Both chains are numbered from 1 along the sequences shown here.

Target, a SWIM zinc finger family protein from Acinetobacter johnsonii: MSSLINFLSRFSNATLQRSLSYAKHIDRETIEFFEENDDVTMYAQIEGTDYYDTAITYNLKKDRLIDDDCTCPVGYNCKHAAALARLFFQEYRQEFQQRYADSQS

Starting design, a 63-residue minibinder: QTYRLYRIIGGRLILIASGFRSFAEMRAYYRRNVPGVNRRLLDFLEAYAERRRARRAAADADA

A model of the two together, with the target as the first chain:
């Protein structure tokens, strides 16, 4: 079982610090989930200078993030993706793992 | 391959469709059947899937 710190380890410490202020800027009404085999993609719009499209992809079998992107100027591994990843770990990961475990029986 | 589409409804994660054999099939279903679907969302996800494929191909070449 991964800790939050390990879950977010693809992001630099600087990115993680900058992402903390973006939790309240995630537009929760735009959250969508797309599952392809063992990969779950979480999408949301996040307010920064503009509204950005942000996605992360989480692998159920490996229990870790495997990709992300964002329409902000940084894109890959940006602070918006880090904020979305933190939200996923805190609020959704356990439910997806439970559903995955149930599907394996 | 299996594809599933989930949404948050009333604070709960709800499976709304499954059984698709490709992303394109799932996207077509989403566009036809999910009210208020945002073309921005679908265009972003298509581009994202392509970038993911490119990154995986680059990673495999380096392994």
């Amino acid at each position: 079982m991964s800790s939050l710190i390990n879950f977010l380890s693809r992001f630099s410490n600087a990115t993680l610090q900058r992402s903390l202020s973006y939790a309240k800027h995630i537009d929760r009404e735009t959250i969508e989930f797309f599952e392809e085999n063992d990969d779950v993609t979480m999408y949301a719009q996040i307010e920064g200078t503009d509204y950005y499209d942000t996605a992360i992809t989480y692998n159920l079998k490996k229990d870790r993030l495997i990709d992300d992107d964002c329409t902000c100027p940084v894109g890959y591994n940006c602070k918006h993706a880090a904020a979305l990843a933190r939200l996923f770990f805190q609020e959704y990961r356990q439910e997806f793992q439970q559903r995955y475990a149930d599907s394996q029986s | 391959q299996t594809y599933r589409l989930y949404r948050i409804i009333g604070g709960r994660l709800i499976l709304i469709a499954s059984g698709f054999r490709s992303f394109a099939e799932m996207r077509a279903y989403y566009r036809r059947n999910v009210p208020g679907v945002n073309r921005r969302l679908l265009d972003f996800l298509e581009a994202y899937a392509e970038r993911r494929r490119a990154r995986r191909a680059a990673a495999d070449a380096d392994a």

The binder meets the target with two elements. Its first strand runs beside the target strand around Phe33 to Glu36, with backbone hydrogen bonds from Thr2, Arg4 and Tyr6. Its second helix crosses a surface that mixes greasy and aromatic residues (Phe34, Tyr43, Ala55) with acids (Asp39, Asp53, Asp67, Asp69). Phe44 and Tyr48 pack into that surface, while several arginines pair with the acids. Nothing here has been measured: the structures and the binding effects alike are computed predictions.

Each variant below starts from the best design so far and is compared with it.

## Y30M and L41E

Two helix residues change in the starting design. The binder's Tyr30, on helix 1, hydrogen-bonds to the target's Glu32. Leu41, on helix 2, packs on Glu32, Phe34 and Tyr43.

This variant is likely a much tighter binder than the starting design, so it becomes the best design so far. Met30 now packs on Phe34, a good match of greasy surfaces. Glu41 still packs on Tyr43 but sits near Glu32, a like charge that doesn't explain a gain. The two replacements can't be credited separately.

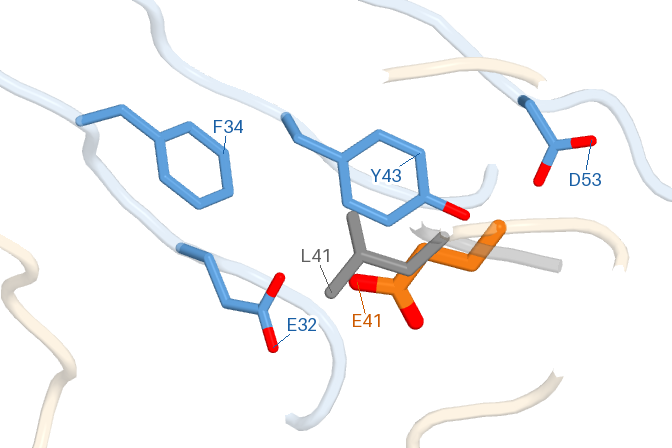
Close-up of L41E, with the old side chain in gray, the new one in orange and the target's Glu32, Phe34, Tyr43 and Asp53 in blue. The close-ups each come from a single predicted structure, whose polar contacts are dashed; some don't hold up in repeat predictions, and the text doesn't count them.

## Y6I and V37S

Tyr6, mid-strand on the binder, packs on the target's Phe33, Glu35 and Phe96 and hydrogen-bonds to Glu35; its backbone also pairs with Phe33. Val37, in a loop, only grazes Glu32.

The predicted interaction with the target suffers badly, and the variant is dropped. Ile6 keeps the backbone pairing and the packing, but has no polar group to replace the side-chain hydrogen bond to Glu35. That loss probably matters, although Ser37 changes too and makes no steady contact.

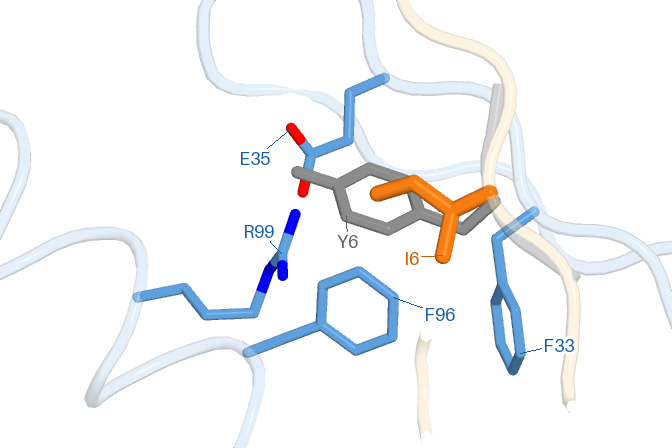
Close-up of Y6I with the target's Phe33, Glu35, Phe96 and Arg99.

## E41K

This single replacement returns to helix 2, where the binder's Glu41 packs on the target's Tyr43 and lies close to the like-charged Glu32.

In silico, affinity declines relative to the best design so far, which stays in place. On paper Lys41 looks like an improvement: it packs on Glu32 and Tyr43 and forms a salt bridge with Glu32. The contacts don't explain why the prediction goes the other way.

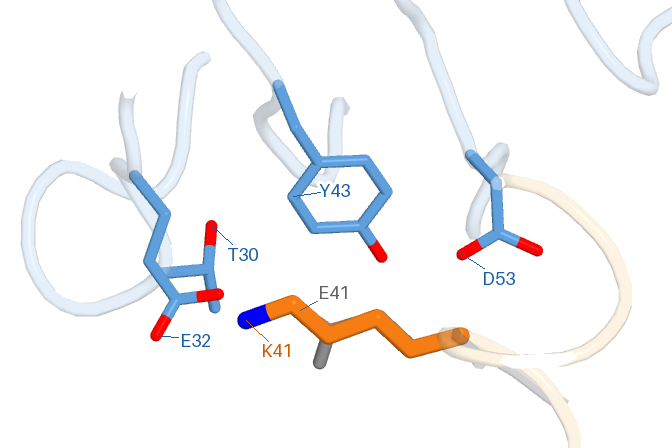
Close-up of E41K with the target's Thr30, Glu32, Tyr43 and Asp53.

## I8L and R27F

Ile8, on the binder's first strand, packs on the target's Ile31, Phe33 and Tyr92. Arg27, on helix 1, has no steady target contact.

Toward the target, this variant is predicted to be the weaker binder, and it isn't carried forward. Leu8 packs on the same three residues, and Phe27 adds packing on Phe34. The contact picture looks no poorer, so the drop is unexplained and can't be pinned on either replacement.

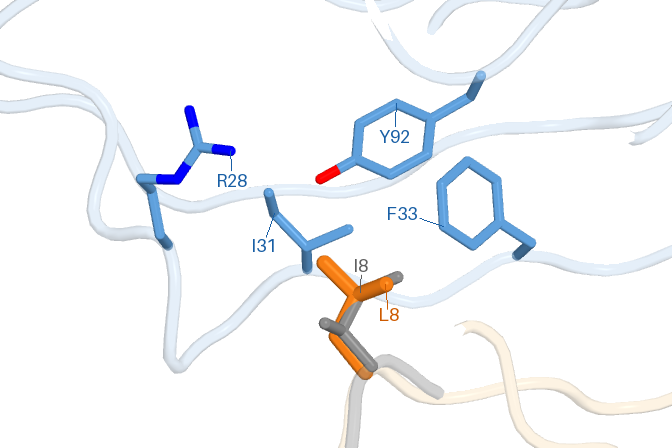
Close-up of I8L with the target's Arg28, Ile31, Phe33 and Tyr92.

## L5I and I8L

I8L appears again, now beside a strand neighbour. The binder's Leu5 packs on the target's Phe34, and Ile8 on Ile31, Phe33 and Tyr92.

With this pair, the binder is expected to bind less tightly, so the best design so far stands. Both new side chains keep the packing of the old ones. Elsewhere, Arg52 loses its salt bridge with Asp67, which may contribute. These swaps only move a branch point, and the contacts don't show which one costs more.

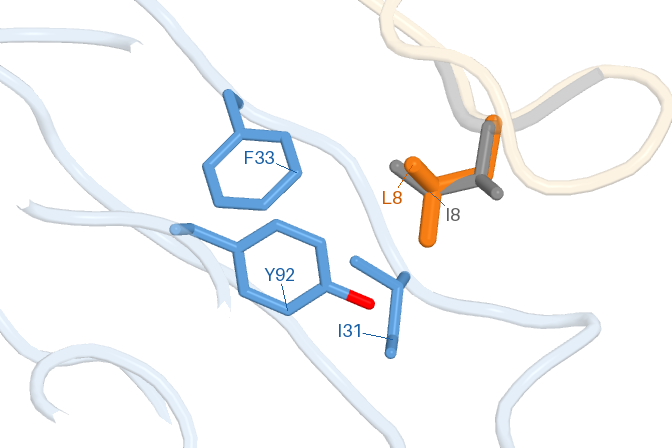
Close-up of I8L with the target's Ile31, Phe33 and Tyr92.

## R55E

Arg55 sits late on the binder's helix 2 and forms a salt bridge with the target's Asp67. The replacement reverses its charge.

This one is likely a tighter binder than the best design so far, and takes its place. Glu55 ends up close to Asp67 with the same charge, which by itself should be unfavourable. However, the binder's Arg51 now forms a salt bridge with Asp67, and that may offset the lost one. Why the balance comes out ahead isn't clear from the contacts.

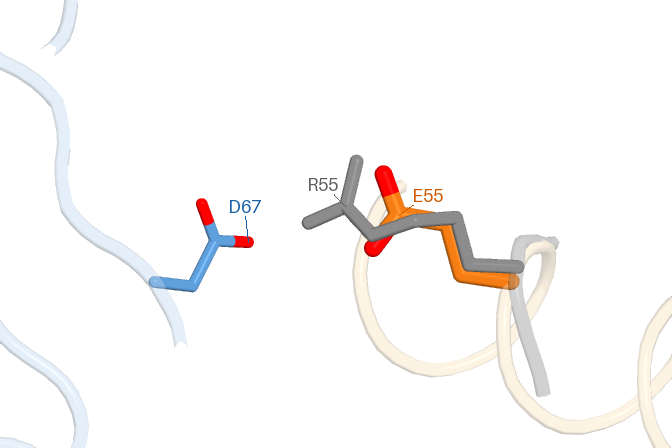
Close-up of R55E with the target's Asp67.

## R51M and R56D

Both positions are arginines on helix 2. Arg51 forms salt bridges with the target's Asp67 and Asp69, and Arg56 with Glu36 and Asp39.

The interaction between the target and this variant is predicted to suffer, and the best design so far is kept. Met51 only brushes Asp67, and Asp56 has no steady contact. The likely reason is charge: both positive groups facing an acidic patch are gone, though the pair doesn't say which matters more.

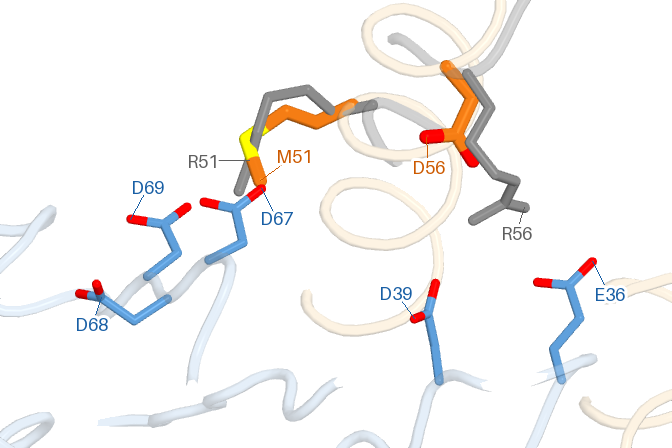
Close-up of R51M and R56D with the target's Glu36, Asp39, Asp67, Asp68 and Asp69.

## R7F and Y48F

Arg7, on strand 1, lightly touches the target's Glu29, Ile31 and Glu32. Tyr48, on helix 2, packs on Thr41, Ala55, Asp68 and Asp69, and hydrogen-bonds to both the side chain and the backbone of Thr57.

In silico, affinity declines against the best design so far, which remains the reference. Phe48 still packs widely, touching Ile56, Thr57 and Asp67 as well, and Phe7 packs on Glu32. What Phe48 can't do without a hydroxyl is hydrogen-bond to Thr57, a plausible cost, but R7F also swaps a positive charge for a greasy ring near acids.

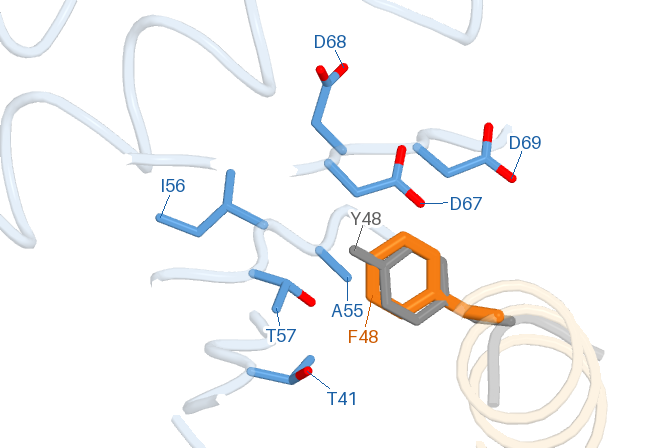
Close-up of Y48F with the target's Thr41, Ala55, Ile56, Thr57, Asp67, Asp68 and Asp69.

## A49L and A63Q

Neither alanine has a steady target contact. Ala49 is on helix 2 next to Tyr48, and Ala63 is the last residue of the binder's tail.

Toward the target, this variant is predicted to be the stronger binder, and it becomes the best design so far. Leu49 now packs on Phe34 and Thr41, while Gln63 still touches nothing steadily. The added greasy contact is the likelier source of the gain, but the two replacements aren't tested apart.

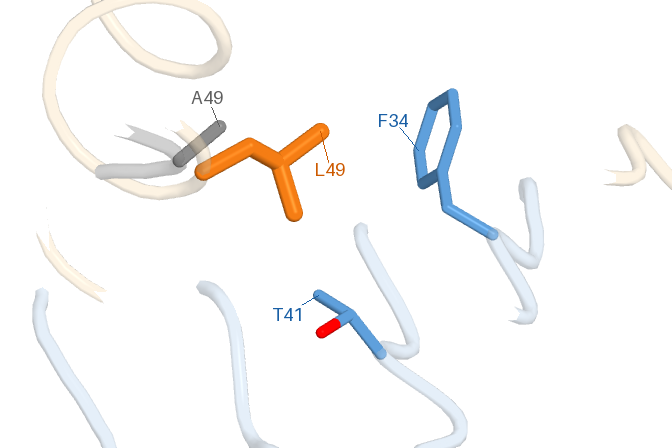
Close-up of A49L with the target's Phe34 and Thr41.

## F44Q

Phe44 is a hub of the binder's helix 2. It packs on the target's Tyr43, Asp53, Thr54, Ala55, Asp69, Cys70 and Thr71.

With F44Q, the binder is expected to bind far less tightly, and the variant goes no further. Gln44 keeps only Tyr43 and Asp53. A smaller polar side chain probably can't replace the broad packing of the aromatic ring, and here no second replacement muddies the comparison.

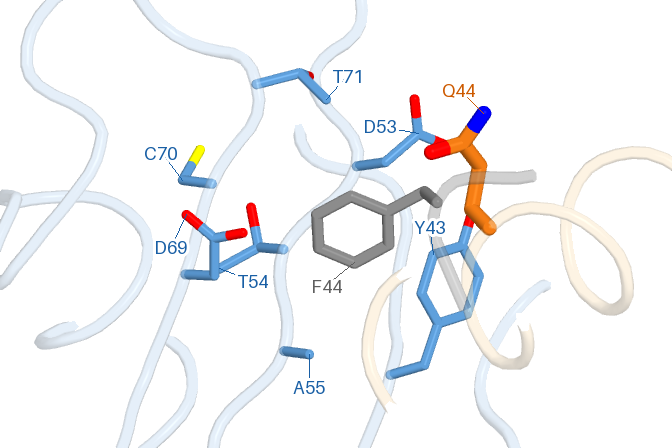
Close-up of F44Q with the target's Tyr43, Asp53, Thr54, Ala55, Asp69, Cys70 and Thr71.

## Y6K and R56Y

Tyr6 is back, with its packing on the target's Phe33, Glu35 and Phe96 and its hydrogen bond to Glu35. Arg56, on helix 2, forms a salt bridge with Asp39.

This variant is likely a much looser binder than the best design so far, which is retained. The model doesn't place it reliably on the target, so there are no new contacts to read. Losing the aromatic ring at position 6 may be part of it, but the pair leaves that open.

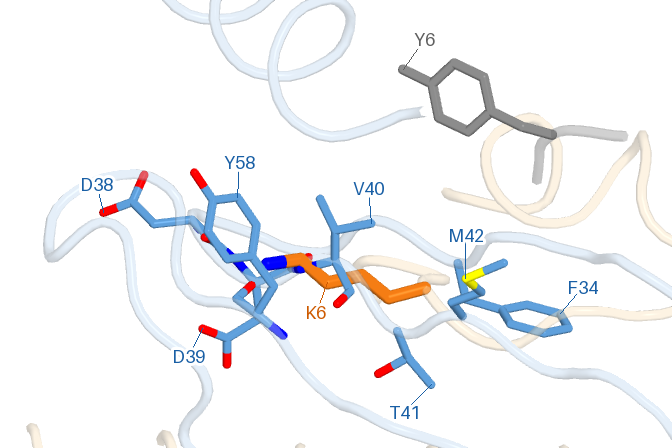
Close-up of Y6K, laid onto the earlier design's pose, with the target's Phe34, Asp38, Asp39, Val40, Thr41, Met42 and Tyr58.

## L49S and R51Y

Leu49 packs on the target's Phe34 and Thr41, and Arg51 forms a salt bridge with Asp67. Both lie on the binder's helix 2.

The predicted interaction with the target suffers, and the best design so far is unchanged. Ser49 has no steady contact, while Tyr51 packs on Asp67 and hydrogen-bonds to it. Losing the greasy contact at 49 and the positive charge at 51 could each contribute.

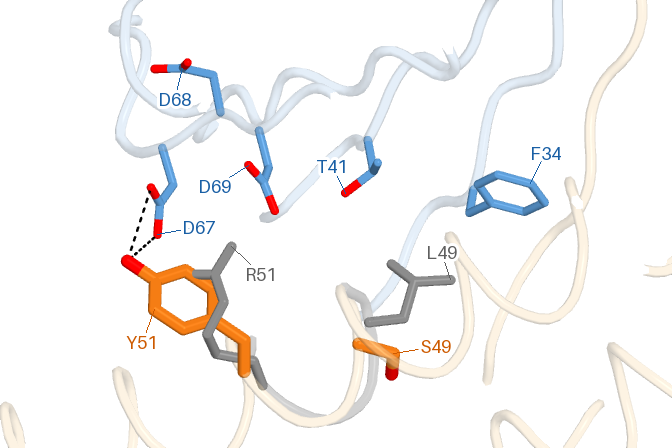
Close-up of L49S and R51Y with the target's Phe34, Thr41, Asp67, Asp68 and Asp69.

## R40E

Arg40, near the start of the binder's helix 2, forms a salt bridge with the target's Asp53. Glutamate reverses the charge.

In silico, this variant's affinity is about on par with the best design so far, which is kept. Glu40 merely skims Asp53. Losing a salt bridge beside an acid would normally look costly, so the contacts don't account for the flat result; perhaps this pairing contributes little.

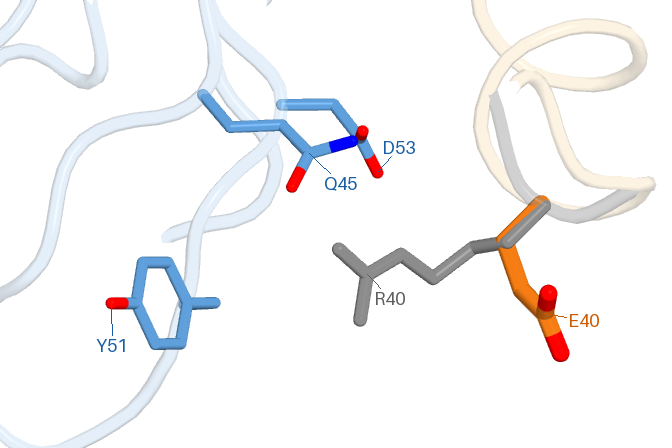
Close-up of R40E with the target's Gln45, Tyr51 and Asp53.

## M26S and F44K

Met26, on helix 1, packs on the target's Phe34. Phe44 holds its wide patch from Tyr43 and Asp53 through Thr71.

Toward the target, this variant is predicted to be much the weaker binder, and it is set aside. Its placement is too uncertain to yield contacts. Both replacements trade greasy side chains for polar ones, which probably hurts packing, but their shares can't be separated.

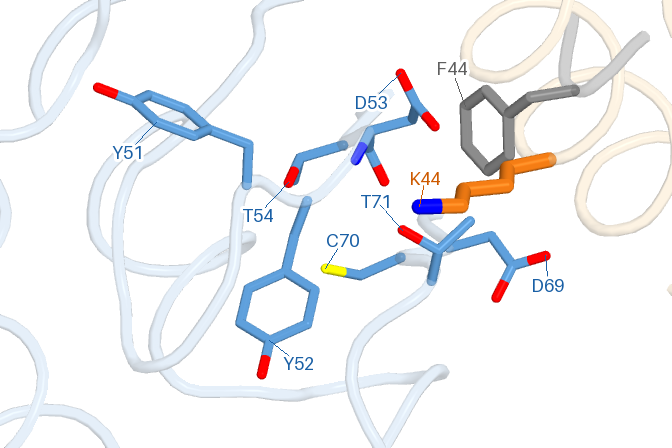
Close-up of F44K, laid onto the earlier design's pose, with the target's Tyr51, Tyr52, Asp53, Thr54, Asp69, Cys70 and Thr71.

## Y48P and R56Q

Tyr48 packs on the target's Thr41, Ala55, Asp68 and Asp69 and hydrogen-bonds to Thr57. Arg56 forms a salt bridge with Asp39.

With this pair, the binder is expected to bind far less tightly, so the best design so far holds. Pro48 hardly meets Asp69, and Gln56 just grazes Asn37. Proline fits poorly inside a helix and brings neither ring nor hydroxyl, a likely major cost, though the lost charge at 56 may add to it.

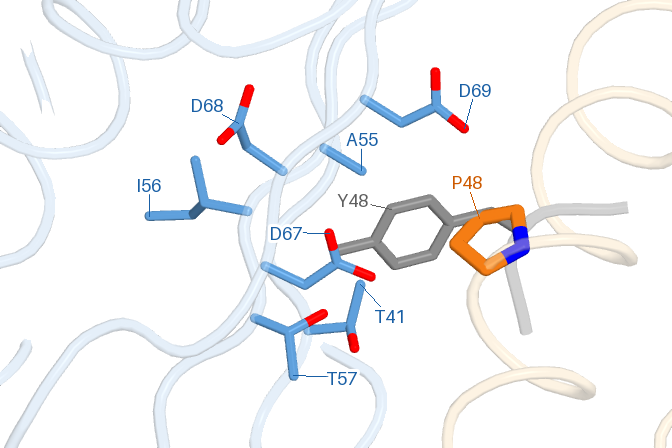
Close-up of Y48P with the target's Thr41, Ala55, Ile56, Thr57, Asp67, Asp68 and Asp69.

## R40K

Arg40 and its salt bridge with the target's Asp53 come up again, this time with a replacement that keeps the charge.

This variant is likely on par with the best design so far, and isn't carried forward. Lys40 keeps the salt bridge with Asp53 and adds a hydrogen bond to the backbone of Tyr51. Similar charge would explain a similar result, but R40E also comes out level, so the position may simply be tolerant.

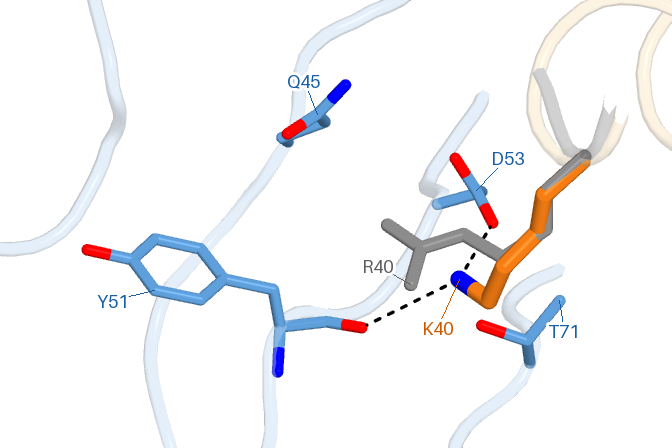
Close-up of R40K with the target's Gln45, Tyr51, Asp53 and Thr71.

## M30L and F44M

Met30, on helix 1, packs on the target's Phe34. Phe44 packs on its seven-residue patch. Both replacements stay greasy.

The interaction between the target and this variant is predicted to suffer, and the best design so far remains. Leu30 still packs on Phe34. Met44 keeps most of the patch but loses Tyr43 and Cys70, so the missing aromatic ring is a reasonable suspect, not an isolated one.

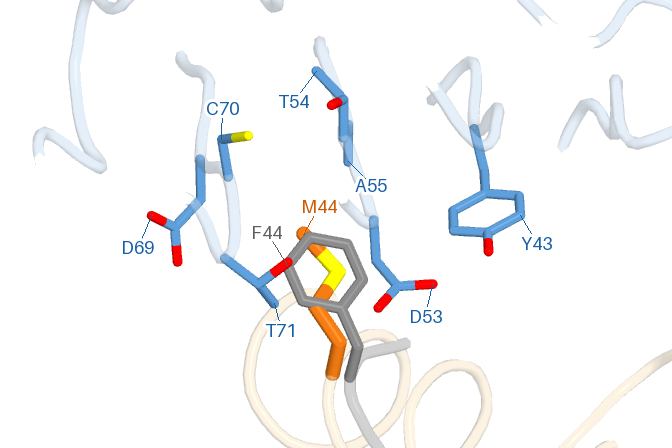
Close-up of F44M with the target's Tyr43, Asp53, Thr54, Ala55, Asp69, Cys70 and Thr71.

## E41Y

Glu41 packs on the target's Tyr43 near Glu32, and this single replacement puts an aromatic ring there.

In silico, affinity declines sharply relative to the best design so far, which is not replaced. Tyr41 packs on both Glu32 and Tyr43, yet the binder's Leu5 and Met30 lose their packing on Phe34, and Phe44 loses Cys70. The bulkier ring may disturb its neighbours.

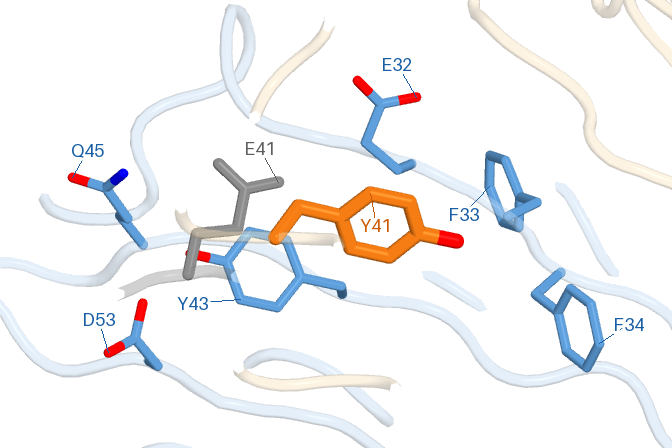
Close-up of E41Y with the target's Glu32, Phe33, Phe34, Tyr43, Gln45 and Asp53.

## What this target wants from a binder

The overall best is the A49L and A63Q variant, which also carries Y30M, L41E and R55E. It is predicted to bind far better than the starting design.

Final design: QTYRLYRIIGGRLILIASGFRSFAEMRAYMRRNVPGVNRRELDFLEAYLERRRAERAAADADQ

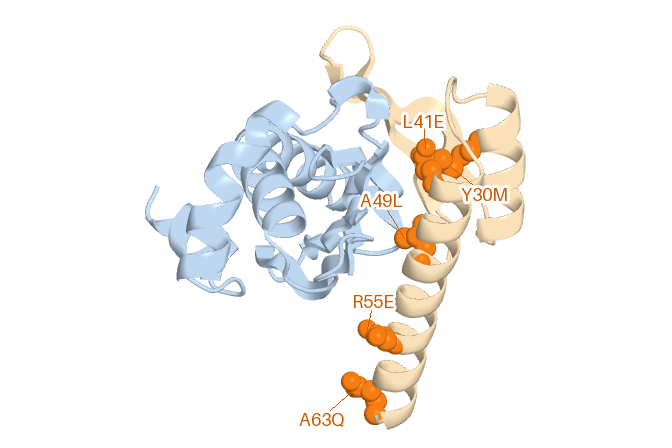
The whole final complex, with the target in pale blue, the binder in pale orange and the side chains that differ from the start as orange spheres.

The predictions favor an aromatic anchor at position 44 above all: glutamine alone costs a lot, and methionine and lysine also fare worse in pairs. Tyrosine suits positions 6 and 48, where ring and hydroxyl both make contacts, though every test there is paired. Around the target's Phe34, greasy side chains look right: Met30 and Leu49 arrive in improved pairs, and Leu5 and Met26 pack there too. Ile8 is worth keeping, since both pairs with leucine there do worse.

Facing the acids, keep arginine at 51 and 56; every variant that changes either is predicted to be weaker, though always alongside another replacement. Charge matching isn't a complete guide, however. Glutamate beats arginine at 55, and at 41 it beats lysine and tyrosine, despite nearby acids. Position 40 accepts arginine, lysine or glutamate about equally. What to avoid is a polar side chain at 44, proline at 48 and bulk at 41.